Design review: a minibinder against an Actinomycetes cupin

A site rich in glycine gives a binder few side chains to grip, leaving it to pair with exposed backbone and cover whatever nonpolar surface lies nearby. This site, on a cupin domain-containing protein from Actinomycetes, posed that problem across strands, loops and helices.

Target sequence: MQATTRNDAPVEIEGGGVELRMREVGGGMTVAFARFPRGTDMGPLAKGLPDDLCQCPHWGYLLKGRLKMRTKDGEEVYEAGQAFYWAPGHVPEALEDCEYVDFSPTEEFNEVVGHIKAQMGG

Starting binder, a helical miniprotein of 78 residues: NKEVKKIRKEVRNIYREVKRTSKNAKEARQKLRFHEMVMAQQLDLEIKESKSKKEKKLLKRMKKALKKEFKKFLKLIN

Here is the predicted structure of the unmutated complex.
Amino acid sequence: MQATTRNDAPVEIEGGGVELRMREVGGGMTVAFARFPRGTDMGPLAKGLPDDLCQCPHWGYLLKGRLKMRTKDGEEVYEAGQAFYWAPGHVPEALEDCEYVDFSPTEEFNEVVGHIKAQMGG
Amino acid sequence: NKEVKKIRKEVRNIYREVKRTSKNAKEARQKLRFHEMVMAQQLDLEIKESKSKKEKKLLKRMKKALKKEFKKFLKLIN
Repeated sequence: MQATTRNDAPVEIEGGGVELRMREVGGGMTVAFARFPRGTDMGPLAKGLPDDLCQCPHWGYLLKGRLKMRTKDGEEVYEAGQAFYWAPGHVPEALEDCEYVDFSPTEEFNEVVGHIKAQMGG
Repeated sequence: NKEVKKIRKEVRNIYREVKRTSKNAKEARQKLRFHEMVMAQQLDLEIKESKSKKEKKLLKRMKKALKKEFKKFLKLIN
């Protein structure tokens, strides 16, 4: 059994006020702590994934802000105080400064994070 | 202009920190490009929301300066 704080999870992606920290927590799951400043849109970095969307499911809780989640079927807006399930086929855009914590299957999440990093290198 | 100078100083500070903390040139370029993308998105949002032609003109100049400075520093990483 394992636990971590945000501060103890290593930073995997950061820049322009965006921060993603993540750590394996057992059971084949990884916790991620995300900060997205208002206006952050991850769409450009999802290009090349199936349907140009993140296919890794996320279960979590939105701590702060308003976050738009784009899918093939449209858009949904999530607000602070909501626990969520983001099914495969999503990409976020921060409508306000957002913070959230989520849990995802480690192998799928690592693959998506690796893709994002490769897109940053252009 | 003070706002344009602030952008150049901020990008220079980002460059110094990225160079200091990156394992290699590839990682440094990845970090710089990510910083640029996020900061440009923030300026694009401010441009879209601005109701003043004068303010929009300034914000567009700030975005051009941002992209020029990142391009300069990306060339310095070899």

The binder's second helix lay across three stretches of the target: Ile13 to Val18, Arg38 to Leu45, and Lys117 to Gly121. Each round mutated the best sequence so far, called the working design, and was judged against it. All structures and outcomes came from computer prediction, with nothing measured in the laboratory. Mutations always refer to the binder.

1. The first round changed glutamine 41 to isoleucine. The glutamine had rested against target Asp41 and hydrogen-bonded to its backbone. Predicted affinity fell sharply, and the starting design was kept. The variant could not be placed on the target with confidence. Isoleucine has no polar side-chain group, so losing the hydrogen bond was a plausible cause.

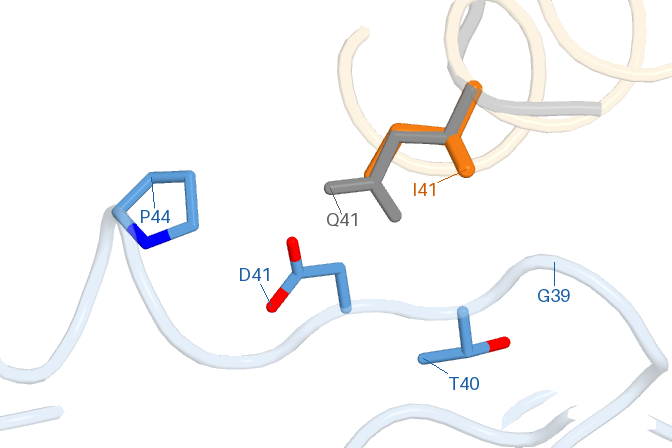
Glutamine 41 (gray) to isoleucine (orange), with the variant laid onto the earlier pose and target Gly39, Thr40, Asp41 and Pro44 in blue. Dashes in these pictures mark polar contacts in a single prediction; the description keeps to bonds found in a majority of the models.

2. Mutating arginine 33 to tyrosine replaced a side chain that lay against target Met120 and Gly121. The prediction was essentially unchanged, and arginine stayed. Tyrosine still touched Met120, while both this position and binder Gln30 lost Gly121, suggesting that contact with that glycine mattered little.

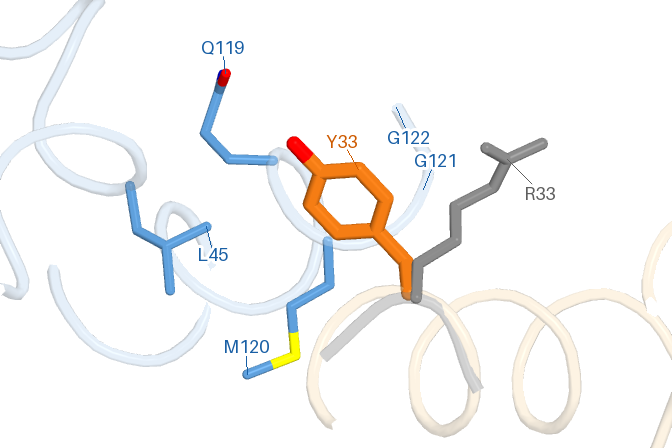
Arginine 33 to tyrosine, near target Met120 and Gly121.

3. Next came glutamine 30 to arginine. The glutamine had hydrogen-bonded to the backbone of target Lys117 and touched Met120 and Gly121. The calculation had no real preference, so the working design stood. Arginine lay against all three residues without the hydrogen bond, its long chain perhaps compensating through packing.

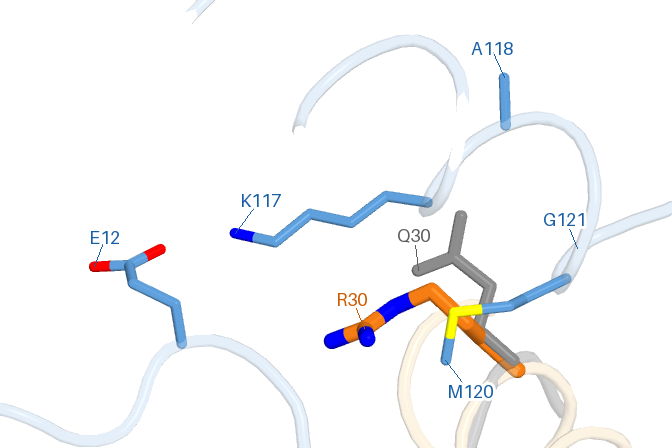
Glutamine 30 to arginine, with target Lys117, Met120 and Gly121.

4. This round took histidine 35 to glutamine, where the histidine had covered target Gly15 and hydrogen-bonded to the Gly16 backbone. The mutation was strongly disfavored by the calculation and was dropped. Glutamine kept both interactions, and binder Met37 even gained contact with target Pro44, so the contacts did not explain the loss.

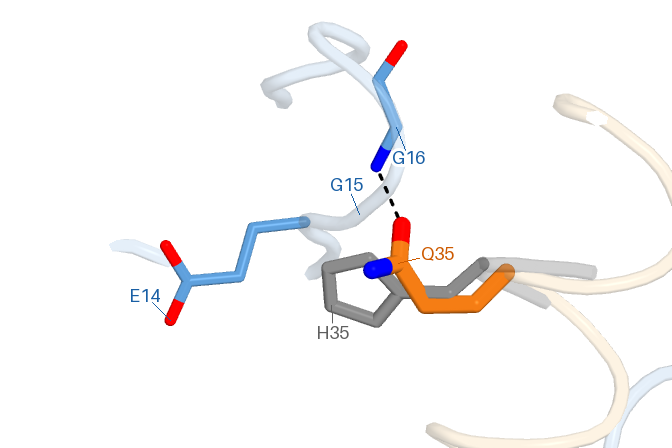
Histidine 35 to glutamine, beside target Glu14, Gly15 and Gly16.

5. Two mutations came together, methionine 37 to phenylalanine and leucine 45 to valine. The methionine had touched target Leu45, and the binder's leucine had touched target Arg38. The pair came out ahead in the prediction and entered the working design. Phe37 covered target Pro44 as well as Leu45, Val45 met target Gly39, and binder Lys26 reached target Gly122. Aromatic rings often pack well against proline, a possible source of the gain, although neither mutation was made alone.

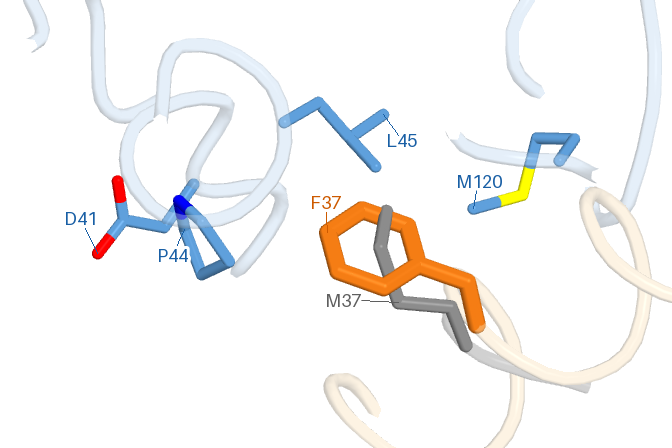
Methionine 37 to phenylalanine, with target Asp41, Pro44, Leu45 and Met120.

6. Glutamine 42 to glutamate was paired with valine 45 to alanine. The glutamine had hydrogen-bonded to the backbone of target Gly16, and the valine had rested on Gly39. Predicted affinity fell steeply, and neither was kept. Neither new residue held a steady contact. Binder Phe34 lost target Glu14 and Val18 while gaining Ile116, and binder Lys31 formed a salt bridge with target Glu14. Glutamate cannot donate a hydrogen bond to a backbone carbonyl and alanine has little reach, so either could have been responsible.

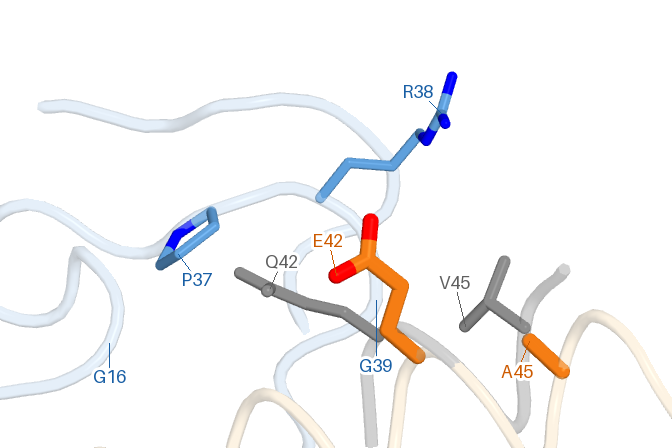
Glutamine 42 to glutamate and valine 45 to alanine, with target Gly16, Arg38 and Gly39.

7. Changing phenylalanine 37 to isoleucine replaced the ring lying on target Pro44 and Leu45. The variant came out behind in the prediction, and phenylalanine remained. Isoleucine only grazed target Leu45, while binder Val38 and Val45 lost target Gly15 and Gly39, respectively. The shorter, branched side chain probably could not span this patch.

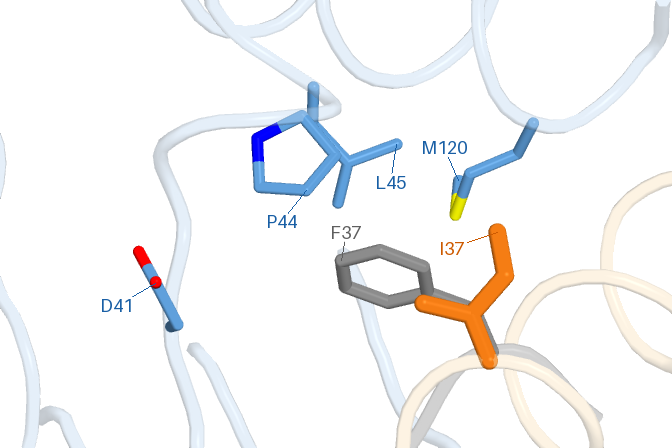
Phenylalanine 37 to isoleucine, near target Pro44 and Leu45.

8. This round changed glutamine 30 to tryptophan. In the working design, the glutamine touched target Lys117, Met120 and Gly122. The mutation was predicted to boost binding and was carried forward. Tryptophan kept Lys117 and Met120 and added target Ile13, although binder His35 lost its hydrogen bond to target Gly16. The broad indole ring likely helped by bridging nonpolar surfaces on a strand and a helix, which arginine had not done.

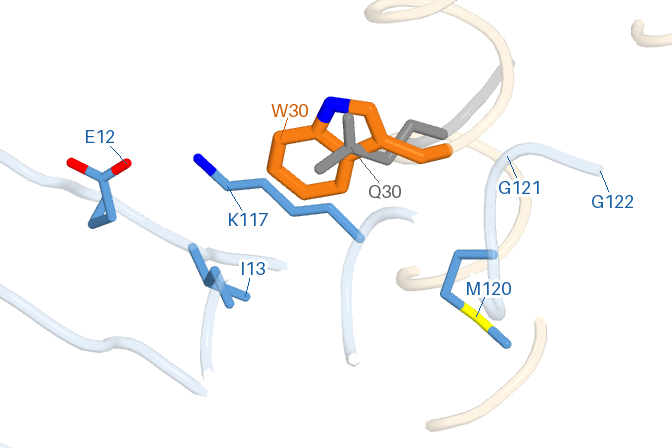
Glutamine 30 to tryptophan, with target Ile13, Lys117 and Met120.

9. Phenylalanine 34 to tyrosine added a hydroxyl to a ring that contacted target Ile13, Glu14, Gly15, Val18, Leu45 and Met120. The calculation strongly disfavored it, and phenylalanine was retained. Tyrosine lost Glu14, Val18 and Leu45 while gaining target Ile116, and binder Trp30 came away from target Met120. This largely nonpolar pocket seemed unable to house the hydroxyl without displacing the ring.

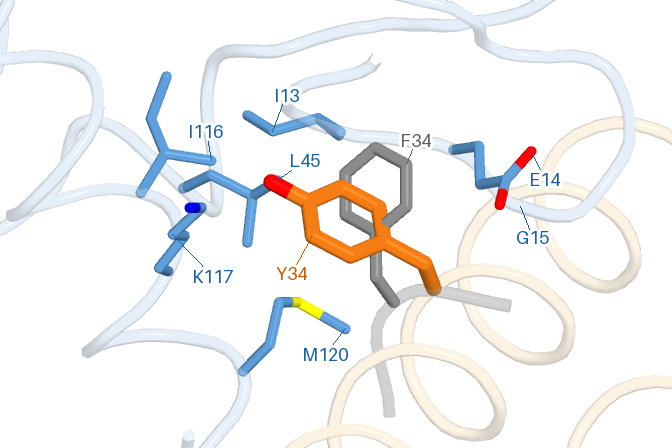
Phenylalanine 34 to tyrosine, among target Ile13, Gly15, Leu45, Ile116 and Met120.

10. Lysine 5 to arginine accompanied methionine 39 to leucine. The lysine, in the first helix, had no lasting target contact, and the methionine only brushed target Gly16. Predicted affinity held about level, and the pair was not adopted. Arg5 also found no partner, while Leu39 settled against target Gly16, apparently too small a gain to matter.

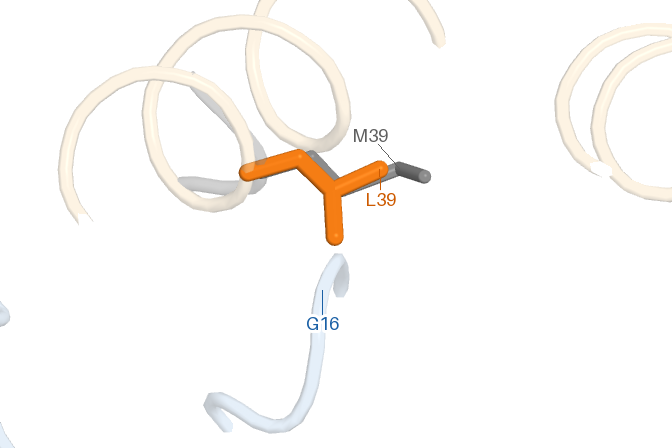
Methionine 39 to leucine, beside target Gly16.

11. The next pair was phenylalanine 34 to isoleucine and glutamine 41 to asparagine. The ring had occupied the pocket between target Ile13, Val18, Leu45 and Met120, and the glutamine had bonded to the target's Asp41 backbone. The variant came out far behind in the prediction and was discarded. No reliable pose emerged from which to read contacts. Both replacements were shorter and may have failed to reach their partners, but their effects could not be separated.

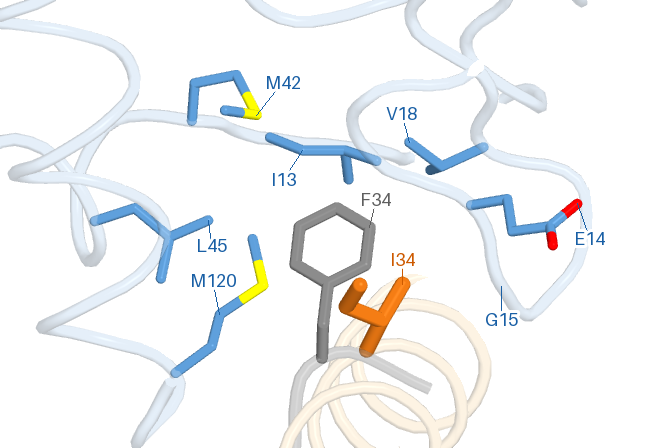
Phenylalanine 34 to isoleucine, with target Ile13, Val18, Met42, Leu45 and Met120.

12. Arginine 33 to methionine was combined with glutamine 41 to threonine. The arginine had touched target Met120, and the glutamine had packed against target Asp41 and bonded to its backbone. The pair was predicted to diminish binding greatly and was set aside. Both new residues kept the packing, but the hydrogen bond disappeared. That loss was the likelier cause, since position 33 had tolerated tyrosine and isoleucine at 41 had been costly by itself.

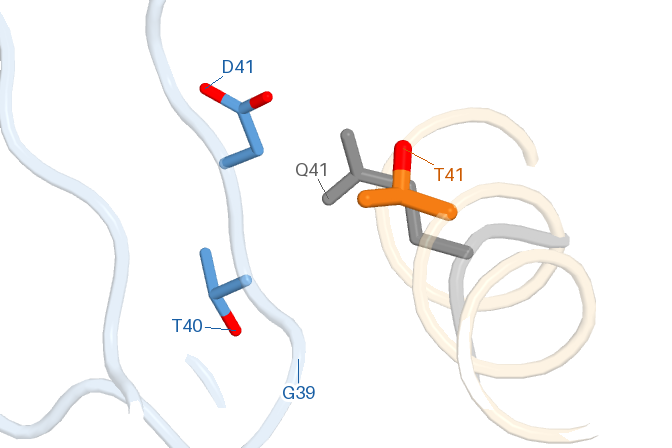
Glutamine 41 to threonine, near target Gly39, Thr40 and Asp41.

13. Arginine 61 to glutamate reversed a charge in the third helix, at a position with no stable target contact. The calculation was indifferent, and arginine stayed. Glutamate made no contact either, presumably lying too far away for its charge to count.

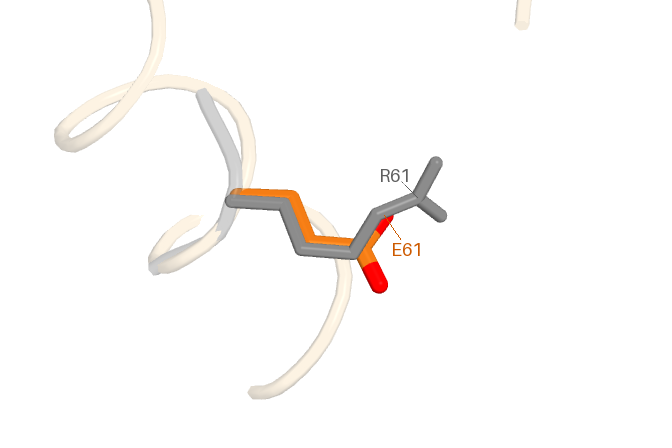
Arginine 61 to glutamate, with no target residue close enough to draw.

14. Asparagine 1 to histidine altered the binder's first residue, which had no persistent contact with the target. Predicted binding stayed much the same, and the mutation was not kept. Histidine likewise found no partner. Binder Lys26 gained a hydrogen bond to the backbone of target Gly122, without evident benefit.

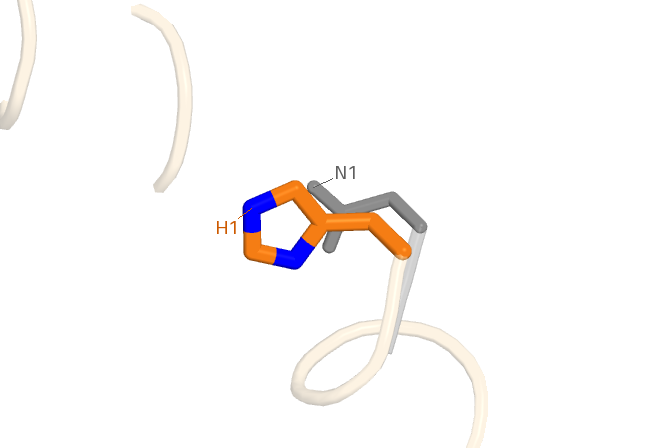
Asparagine 1 to histidine, with no target residue near enough to show.

15. Glutamine 42 to leucine came with glutamate 49 to threonine. By now the glutamine hydrogen-bonded to the backbone of target Arg38, whose side chain formed a salt bridge with the glutamate. The prediction was roughly even, leaving the working design in place. Leu42 lightly brushed target Gly16, Pro37, Arg38 and Thr40, Thr49 had no steady partner, and binder Phe34 gained target Ile116. Either the two polar interactions were worth little or the new packing offset their loss.

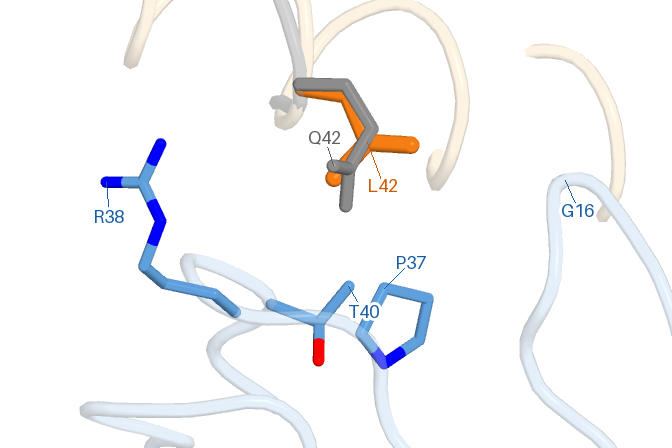
Glutamine 42 to leucine, with target Gly16, Pro37, Arg38 and Thr40.

16. This round took tryptophan 30 to glutamine and glutamine 42 to arginine. The tryptophan had spanned target Ile13, Lys117 and Met120, and the glutamine had bonded to the target's Arg38 backbone. Predicted affinity fell, so both were dropped. Gln30 hydrogen-bonded to the backbone of target Lys117 but missed Ile13, Arg42 scarcely reached target Arg38, and binder His35 regained its bond to target Gly16. Losing the indole bridge would fit round 8, though the arginine may have contributed.

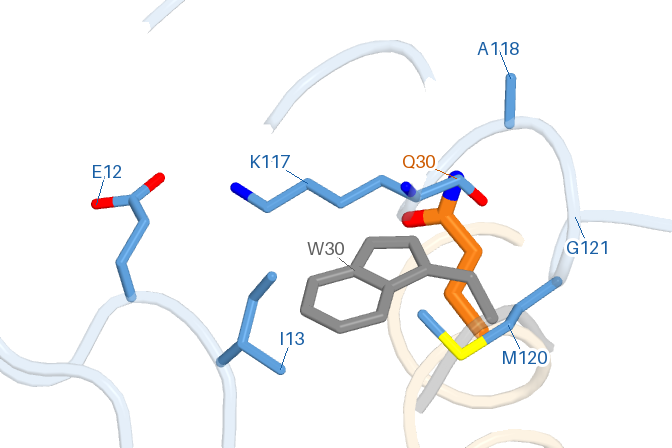
Tryptophan 30 to glutamine, near target Ile13, Lys117 and Met120.

17. Phenylalanine 34 to methionine was tried with phenylalanine 37 to tyrosine. The first ring had filled the nonpolar pocket, and the second had covered target Pro44 and Leu45. The calculation disfavored the pair, and both phenylalanines stayed. Met34 kept every partner of the old ring, while Tyr37 kept its packing and added a hydrogen bond to the backbone of target Asp41. Binder Lys31 and His35 also gained polar interactions. The contacts did not account for the decline, though a flexible methionine or a partly buried hydroxyl might have carried a cost.

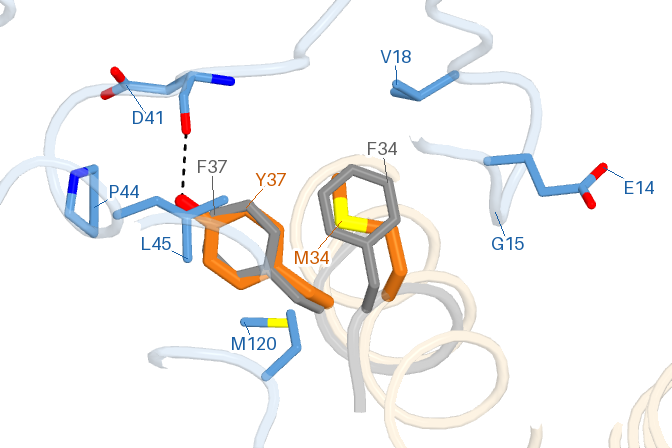
Phenylalanine 34 to methionine and phenylalanine 37 to tyrosine, with target Val18, Asp41, Pro44, Leu45 and Met120.

18. Phenylalanine 34 to tyrosine was joined by glutamate 49 to aspartate, changing the pocket residue and the salt-bridge partner of target Arg38. The variant came out far behind in the prediction and was not retained. Aspartate preserved the bridge, but tyrosine again lost target Glu14, Val18 and Leu45, and binder Trp30 again lost target Met120. Given round 9, the tyrosine was probably enough to explain the result.

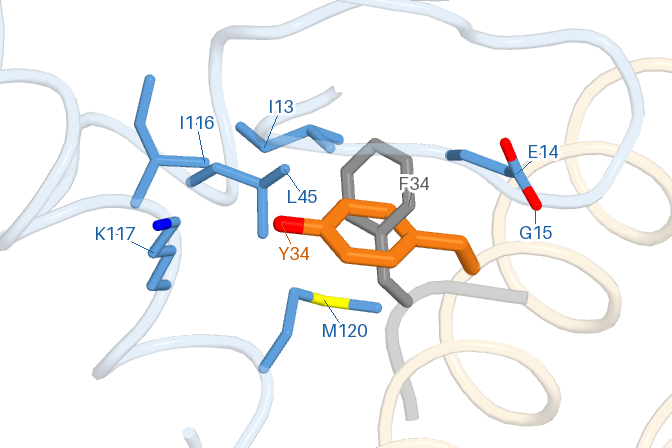
Phenylalanine 34 to tyrosine, with target Ile13, Glu14, Gly15, Leu45 and Met120.

19. Glutamate 46 to alanine trimmed a second-helix side chain that had no regular contact with the target. Predicted affinity was about the same, and glutamate stayed. Alanine made no contact either, suggesting that this position contributed little to the interface.

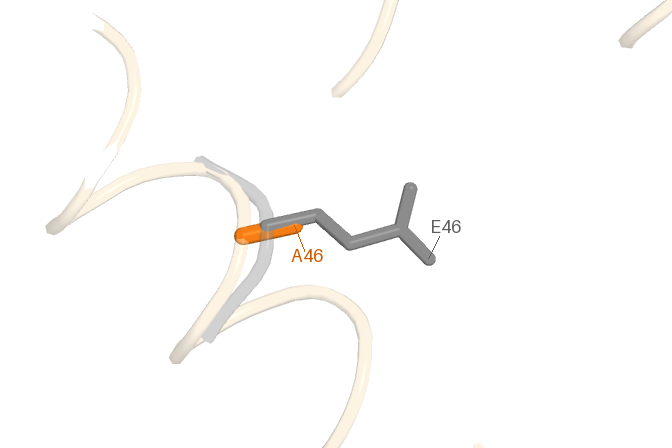
Glutamate 46 to alanine, with no target residue close enough to draw.

The best design was the one from round 8, which came out ahead of the start in the prediction and had a confidently modelled interface. It carried glutamine 30 to tryptophan, methionine 37 to phenylalanine and leucine 45 to valine.

Final sequence: NKEVKKIRKEVRNIYREVKRTSKNAKEARWKLRFHEFVMAQQLDVEIKESKSKKEKKLLKRMKKALKKEFKKFLKLIN

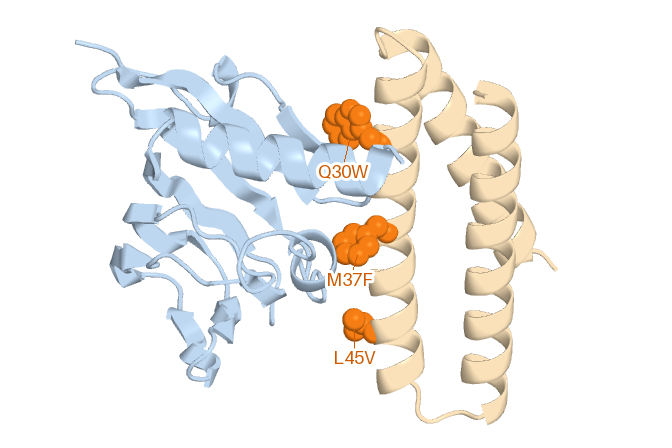
The final complex, with the target in pale blue, the binder in pale orange and side chains that differ from the start as orange spheres.

Overall, the predictions favored a helix with three aromatic side chains along one face. Binder Trp30 bridged target Ile13, Lys117 and Met120, binder Phe34 filled the pocket bounded by target Ile13, Val18, Leu45 and Met120, and binder Phe37 covered target Pro44 and Leu45. They also favored glutamine at binder position 41, probably for an amide able to reach the target's Asp41 backbone, and histidine over glutamine at 35, for unclear reasons. Binder Val38 and Val45 supplied compact nonpolar contacts with target glycines, although neither was tested alone.

The calculation disfavored tyrosine at 34, isoleucine at 37 and every variant that replaced Gln41. Isoleucine or methionine at 34, and glutamate at 42 with alanine at 45, fared poorly too, but only paired mutations supplied that evidence. Binder positions 33 and 39 and those tested away from the interface accepted substitution, and the polar links to target Arg38 appeared replaceable. Extra hydrogen bonds and salt bridges did not rescue predicted binding in variants that had given up Trp30 or Phe34.